Designing a minibinder against toxin ParE1/3/4

The target is toxin ParE1/3/4 from Sphingomonadales: MAHIVRSPAARRDTIEIWRYVAQHDRTAADRLVRLFDSKLTMLRDEPLVGSPRPELATGLRSFVVGRYTLFYCPTGHGIELVRILHAARDIGSEQF

The starting binder: DDISDKEYFILIANVAFDEFAKKGGKSRKEQFDYLAKYFAELGLEEDFIKYPSEAIDLIDKFFKKQ

The two are predicted to dock like this:
Amino acid sequence: MAHIVRSPAARRDTIEIWRYVAQHDRTAADRLVRLFDSKLTMLRDEPLVGSPRPELATGLRSFVVGRYTLFYCPTGHGIELVRILHAARDIGSEQF
Amino acid sequence: DDISDKEYFILIANVAFDEFAKKGGKSRKEQFDYLAKYFAELGLEEDFIKYPSEAIDLIDKFFKKQ
């Protein structure tokens, strides 16, 4: 049975992103969270769809959703979502 | 942490109710069953059983709006 595990950091990222977007448009913030969840379901079933990011961390993959990037690792049972970061951000391995 | 987890639950539950309104669910049982299914499909079933009061409160607010 395939699973999506969400790290504490990824949960905090989701909340922070929702708050940031909701300051201007709550409907858009809600749609973005639903879009993240929709893509996570797809990645759970097809974990190799995203791009490998070994320069950031062993086993890490990324998938762009709008202006954000989902960072996740395939597991034997699905995926673990590690972080959600804004796509324009300078991203170092310390984030993982 | 527990505060972060509760806040995350409330966020996802509110997002789920926006979807639910589009699907036309009407009874309290149907709303509860929808939330349970929504969370289970996302791998959040443990979160759902952890926050039963919050789920009930959200359903009560939605039902009052009808």

All structures and effects here are model predictions, untested by experiment.

1. Does the binder gain or lose affinity with D to L at position 5, V to Q at 15, L to F at 42 and D to F at 47? It is predicted to lose heavily, with no reliable pose. Binder D5 and D47 form salt bridges with target R11 that nonpolar replacements cannot keep. V15 and L42 also touch the target, so no single edit can be blamed.

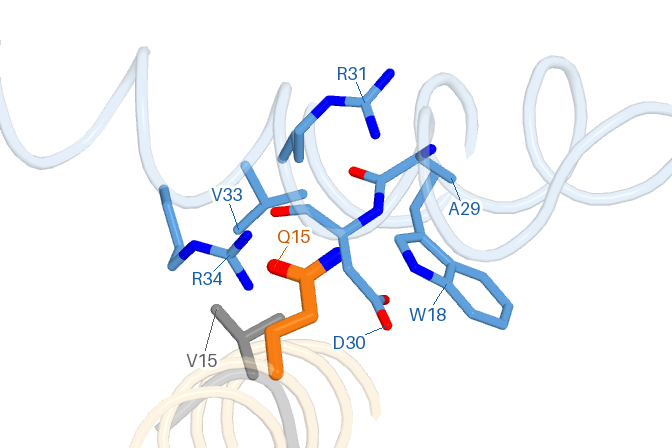
V to Q at 15, overlaid on the earlier pose near target D30, V33 and R34, with the old side chain gray, the new one orange and target residues blue. Throughout, dashed lines are the polar contacts of just the one model drawn; the text follows the consensus of the predictions, so the two can differ.

2. Do L to P at position 11, V to T at 15, E to Q at 41 and L to F at 44 improve, impair or maintain binding? They likely impair it severely, leaving the placement uncertain. Binder L11 rests against target T14, I15 and W18, and V15 against D30, V33 and R34. Proline may disrupt their shared first helix, though its effect is not isolated.

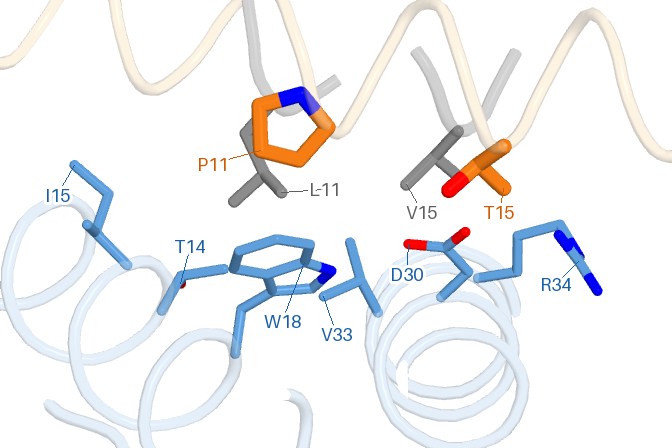
V to T at 15 and L to P at 11, overlaid on the earlier pose near target I15, W18 and V33.

3. Should L to Q at position 42 go into affinity maturation? No; it seems to undermine predicted binding. Like leucine, glutamine touches target D37 and hydrogen-bonds to R6 through its backbone. It adds hydrogen bonds to target R6, T41 and the D37 backbone, yet these may not repay the cost of burying a polar group.

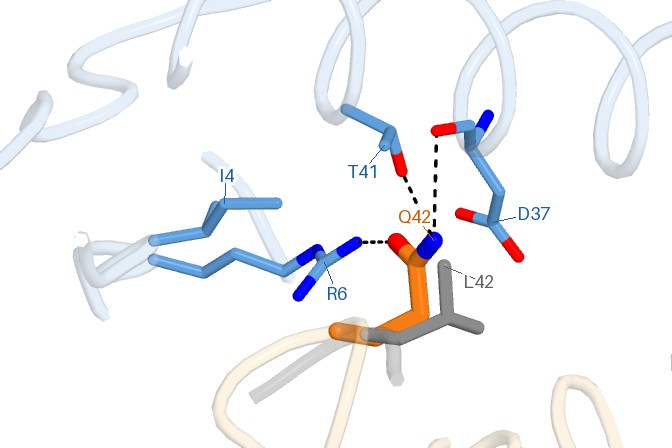
L to Q at 42, with target R6, D37 and T41.

4. Does L to E at position 42 gain or lose affinity? The model predicts a large loss and cannot dock the mutant confidently. The incumbent's leucine lies against target D37, which probably repels a carboxylate. That would explain why glutamate fares worse than neutral glutamine.

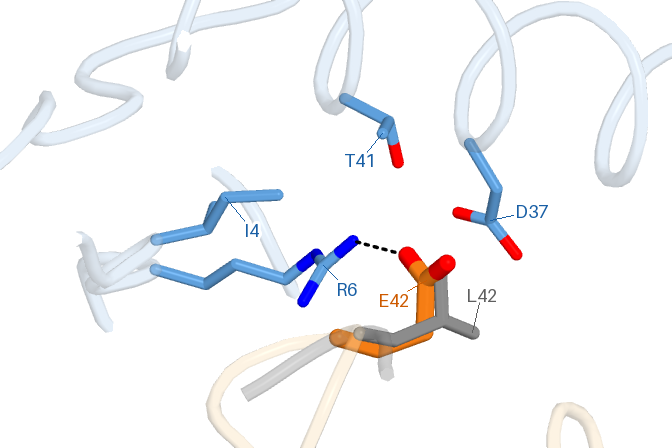
L to E at 42, with target R6, D37 and T41.

5. What happens to binding with E to F at position 7, Y to Q at 8, D to E at 18 and L to V at 42? It is likely much impaired, and no dependable pose emerges. Phenylalanine cannot keep binder E7's salt bridge to target R19, and glutamine lacks the Y8 ring that covers target R6, R11, T14 and I15. Either could contribute, as could the other edits.

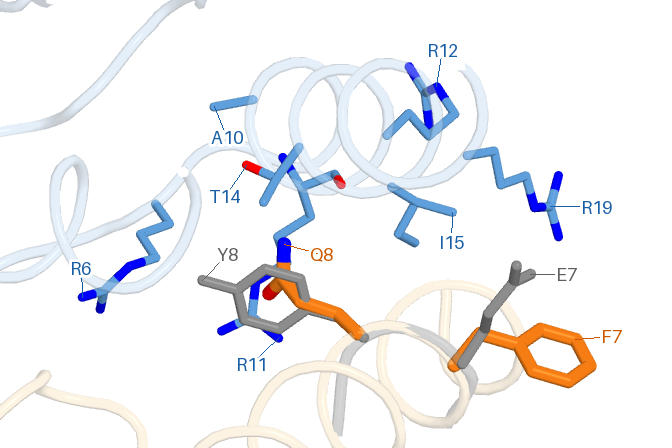
Y to Q at 8 and E to F at 7, overlaid on the earlier pose near target R6, I15 and R19.

6. Is L to Q at position 44 worth taking forward? No; predicted binding falls sharply, with no trustworthy pose. Binder L44, in the third helix, leans on target R6. Leucine may suit the arginine's hydrocarbon stem or support the binder's own fold in a way glutamine cannot.

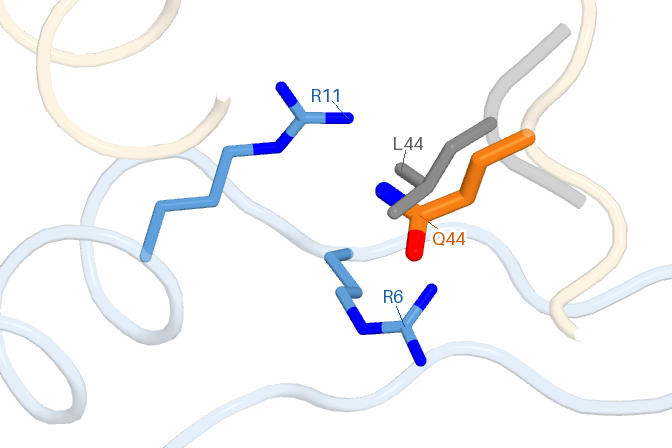
L to Q at 44, with target R6 and R11.

7. Does E to H at position 41 gain or lose affinity against the incumbent? Neither, by prediction, so the incumbent stays. This second-helix residue hydrogen-bonds to target R44 through its backbone, which histidine also does. The added contact with target T41 brings no evident benefit.

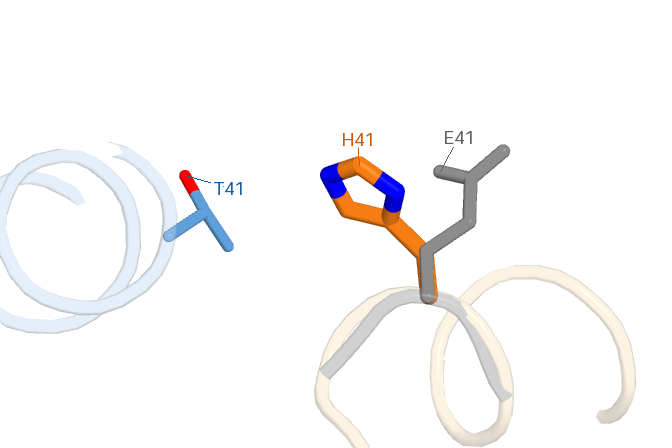
E to H at 41, with target T41.

8. How does binding respond to D to R at position 5, E to D at 7, L to Q at 11 and I to M at 12? It is likely badly impaired, with an unresolved pose. Arginine puts a positive charge where binder D5 pairs with target R11, aspartate shortens the reach toward target R19, and glutamine brings polarity to the patch around target W18. These plausible costs cannot be separated.

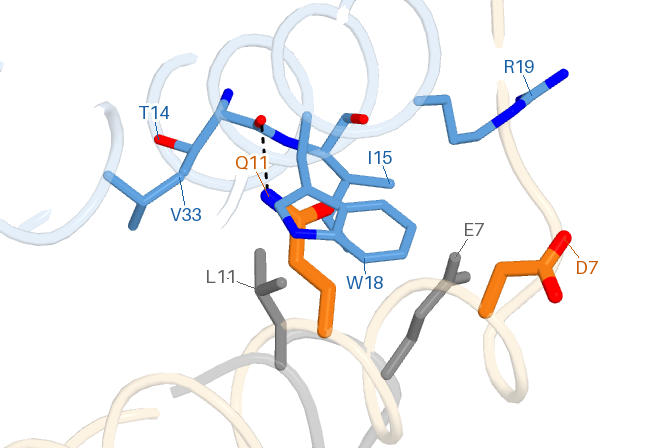
L to Q at 11 and E to D at 7, with target I15, W18 and R19.

9. Should D to E at position 47 be adopted? No; it seems to weaken modelled binding. Both acids form a salt bridge with target R11, so the contacts do not explain the loss. The shorter, less flexible aspartate may simply fit better.

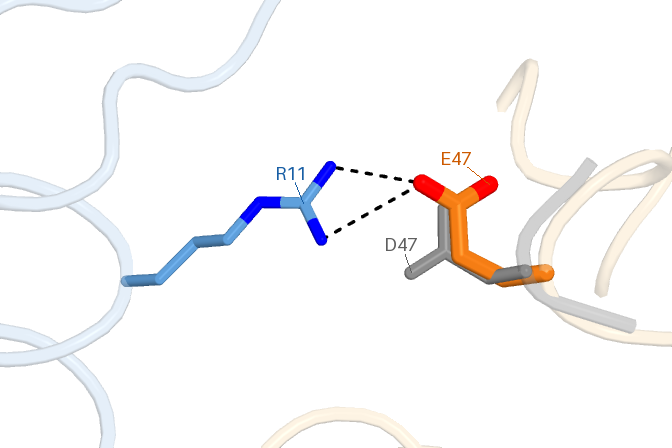
D to E at 47, with target R11.

10. Is affinity gained or lost with Y to V at position 8, L to D at 42, L to I at 44 and D to N at 47? A steep loss is predicted, without a credible pose. The mutant removes the tyrosine ring, places an acid beside target D37 and neutralizes a partner of target R11, any of which could hurt.

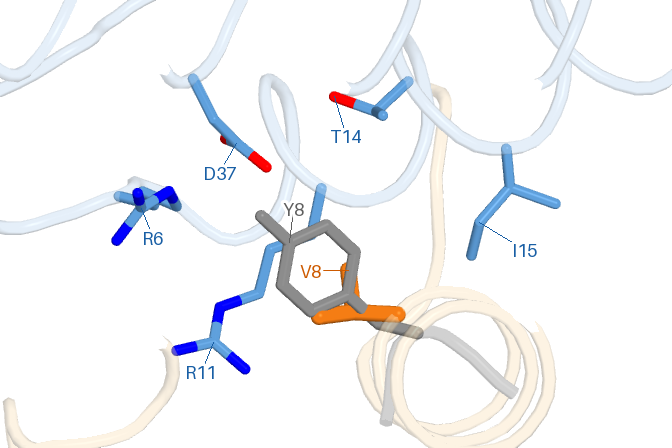
Y to V at 8, overlaid on the earlier pose near target R6, R11, T14 and I15.

11. Does D to S at position 18 improve, impair or maintain binding? It likely improves it, and this mutant becomes the incumbent. A salt bridge to target R34 gives way to a hydrogen bond, while binder E41 loses its backbone bond to target R44. Perhaps neutral serine sits more comfortably near the target's acidic D30.

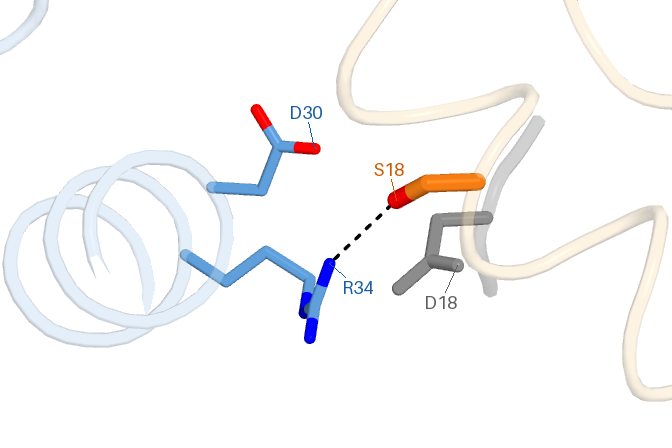
D to S at 18, with target D30 and R34.

12. Should E to L at position 7, L to F at 11, I to M at 12 and V to I at 15 advance? No; they seem to undermine predicted binding greatly, and the pose becomes doubtful. Larger side chains may crowd the surface around target W18 and V33, but the mutant also gives up the salt bridge to target R19.

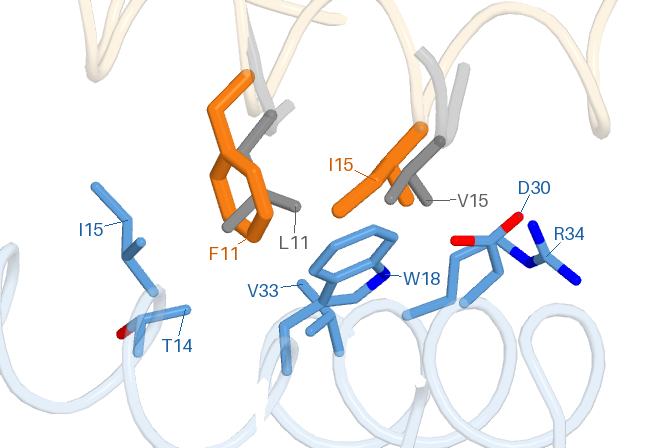
L to F at 11 and V to I at 15, with target I15, W18 and V33.

13. Do S to Q at position 4, R to K at 28, L to Q at 42 and A to L at 55 gain or lose affinity? They gain it in the model, and all enter the incumbent. Where serine only grazes the target, Q4 hydrogen-bonds to target R12 and the P8 backbone. Binder Q42 makes the same bonds as in mutant 3, while K28 and L55 make no lasting contact. Target R34 now bonds to the backbone of binder V15 and A16, releasing its bonds to S18 and E19. Since Q42 alone hurt earlier, its companions or the S18 background may account for the gain.

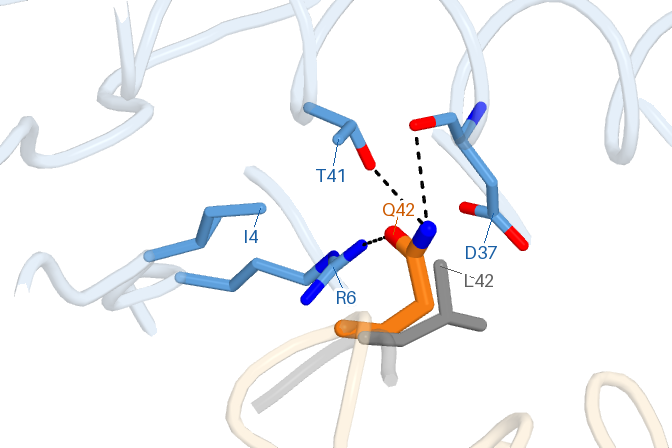
L to Q at 42, with target I4, R6, D37 and T41.

14. What do L to I at position 11, E to L at 19, Q to N at 42 and Y to D at 51 do to binding? They likely impair it greatly. Binder I11 no longer touches target T14, and the shorter N42 loses glutamine's side-chain bonds around target R6, D37 and T41. Binder L19 still rests on target R34. D51 makes no steady contact but might disturb the fold, so the blame remains uncertain.

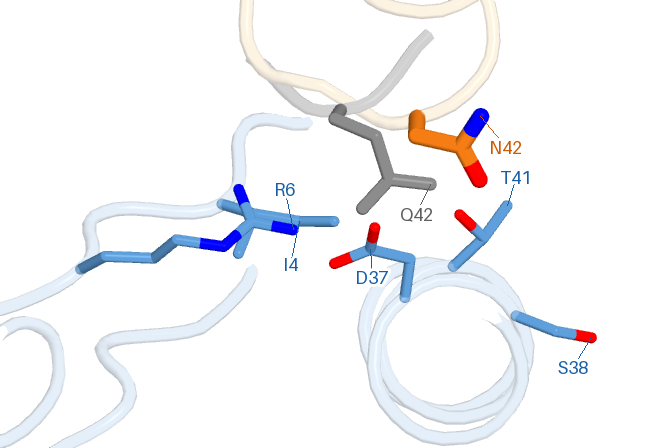
Q to N at 42, with target R6, D37 and T41.

15. Should F to Y at position 32 go forward? It is optional; predicted binding seems unaffected, and the incumbent keeps phenylalanine. Neither ring engages the target from this second-helix site, and bonds around target R34 reshuffle without apparent benefit.

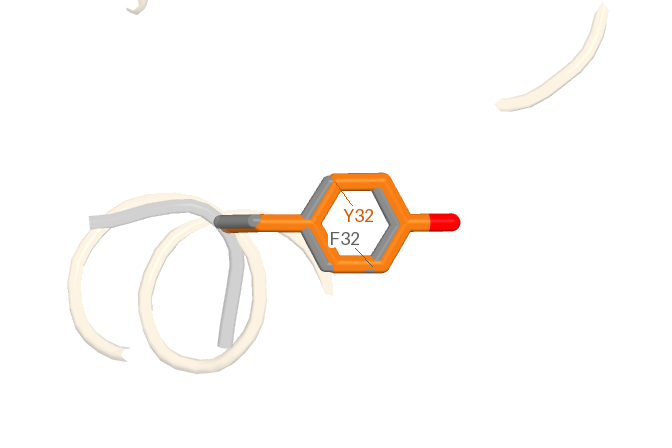
F to Y at 32, with no target residue close enough to draw.

16. Does L to K at position 11 gain or lose affinity? A major loss is predicted, with no convincing pose. Leucine nestles against target T14, I15 and W18, where lysine would probably have to bury its charge on a largely nonpolar patch.

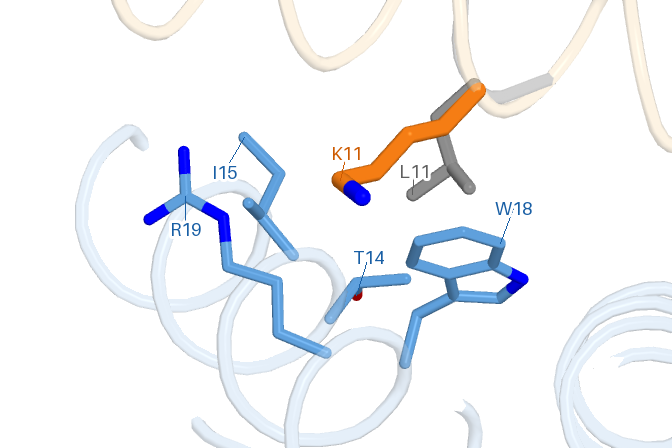
L to K at 11, overlaid on the earlier pose near target T14, I15 and W18.

17. Do F to A at position 9, F to L at 17, Y to F at 51 and L to V at 58 improve, impair or maintain binding? They likely improve it, and all join the incumbent. None steadily touches the target before or after, yet binder S18 and E19 regain their hydrogen bond and salt bridge to target R34. Repacking within the binder may position its first helix better.

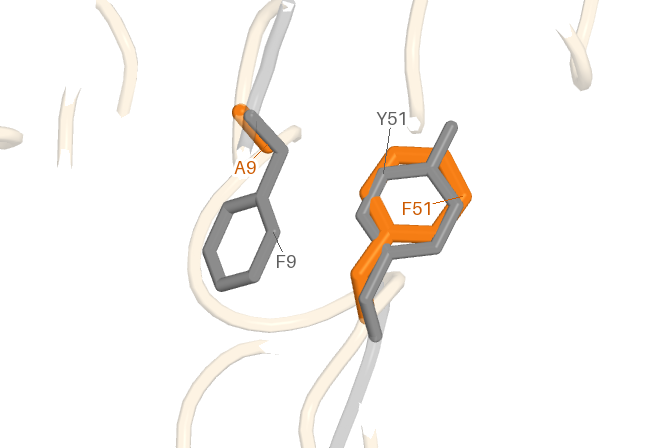
F to A at 9 and Y to F at 51, with no target residue close enough to draw.

18. Should Y to A at position 8 be kept? No; modelled binding drops drastically and the pose is uncertain. Tyrosine hydrogen-bonds to target R6 and spreads across R6, R11, T14 and I15. Alanine's methyl group presumably replaces little of this.

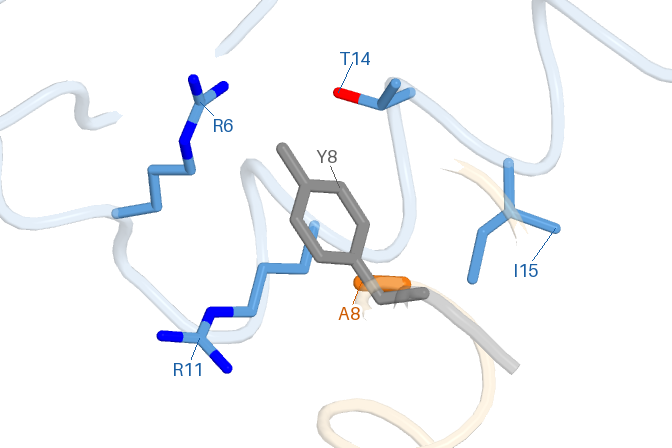
Y to A at 8, overlaid on the earlier pose near target R6, R11, T14 and I15.

The best design, mutant 17, combines the edits of mutants 11, 13 and 17 and is predicted to bind far better than the start: DDIQDKEYAILIANVALSEFAKKGGKSKKEQFDYLAKYFAEQGLEEDFIKFPSELIDVIDKFFKKQ

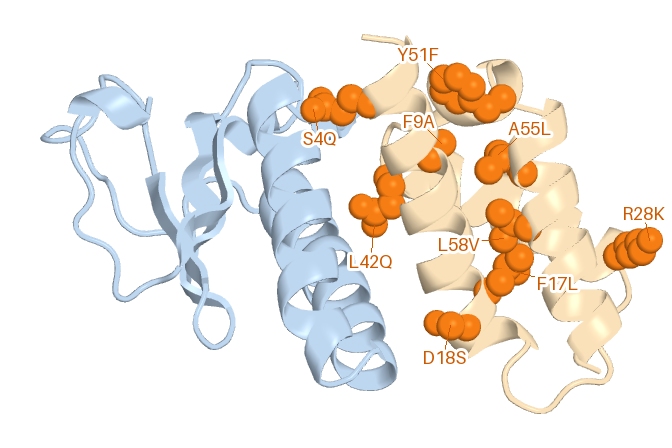
The final complex, with the target pale blue, the binder pale orange and changed side chains as orange spheres.

The predictions favor a binder whose first helix lays Y8 across target R6, R11, T14 and I15, L11 against T14, I15 and W18, and V15 beside V33. A broad aromatic at 8 and leucine at 11 and 44 have the clearest support from single edits. Around this center, binder acids meet target arginines: D5 and D47 pair with R11, E7 with R19, and E19 with R34. Neutral polar side chains also have a place, with serine preferred to aspartate at 18 and, in the winning combination, glutamines at 4 and 42 reaching target R12 and T41 respectively.

The models disfavor alanine at 8, lysine at 11, an acid at 42 beside target D37, glutamine at 44 and a longer acid at 47. Extra hydrogen bonds alone do not ensure a predicted gain, while edits away from the interface can bring one.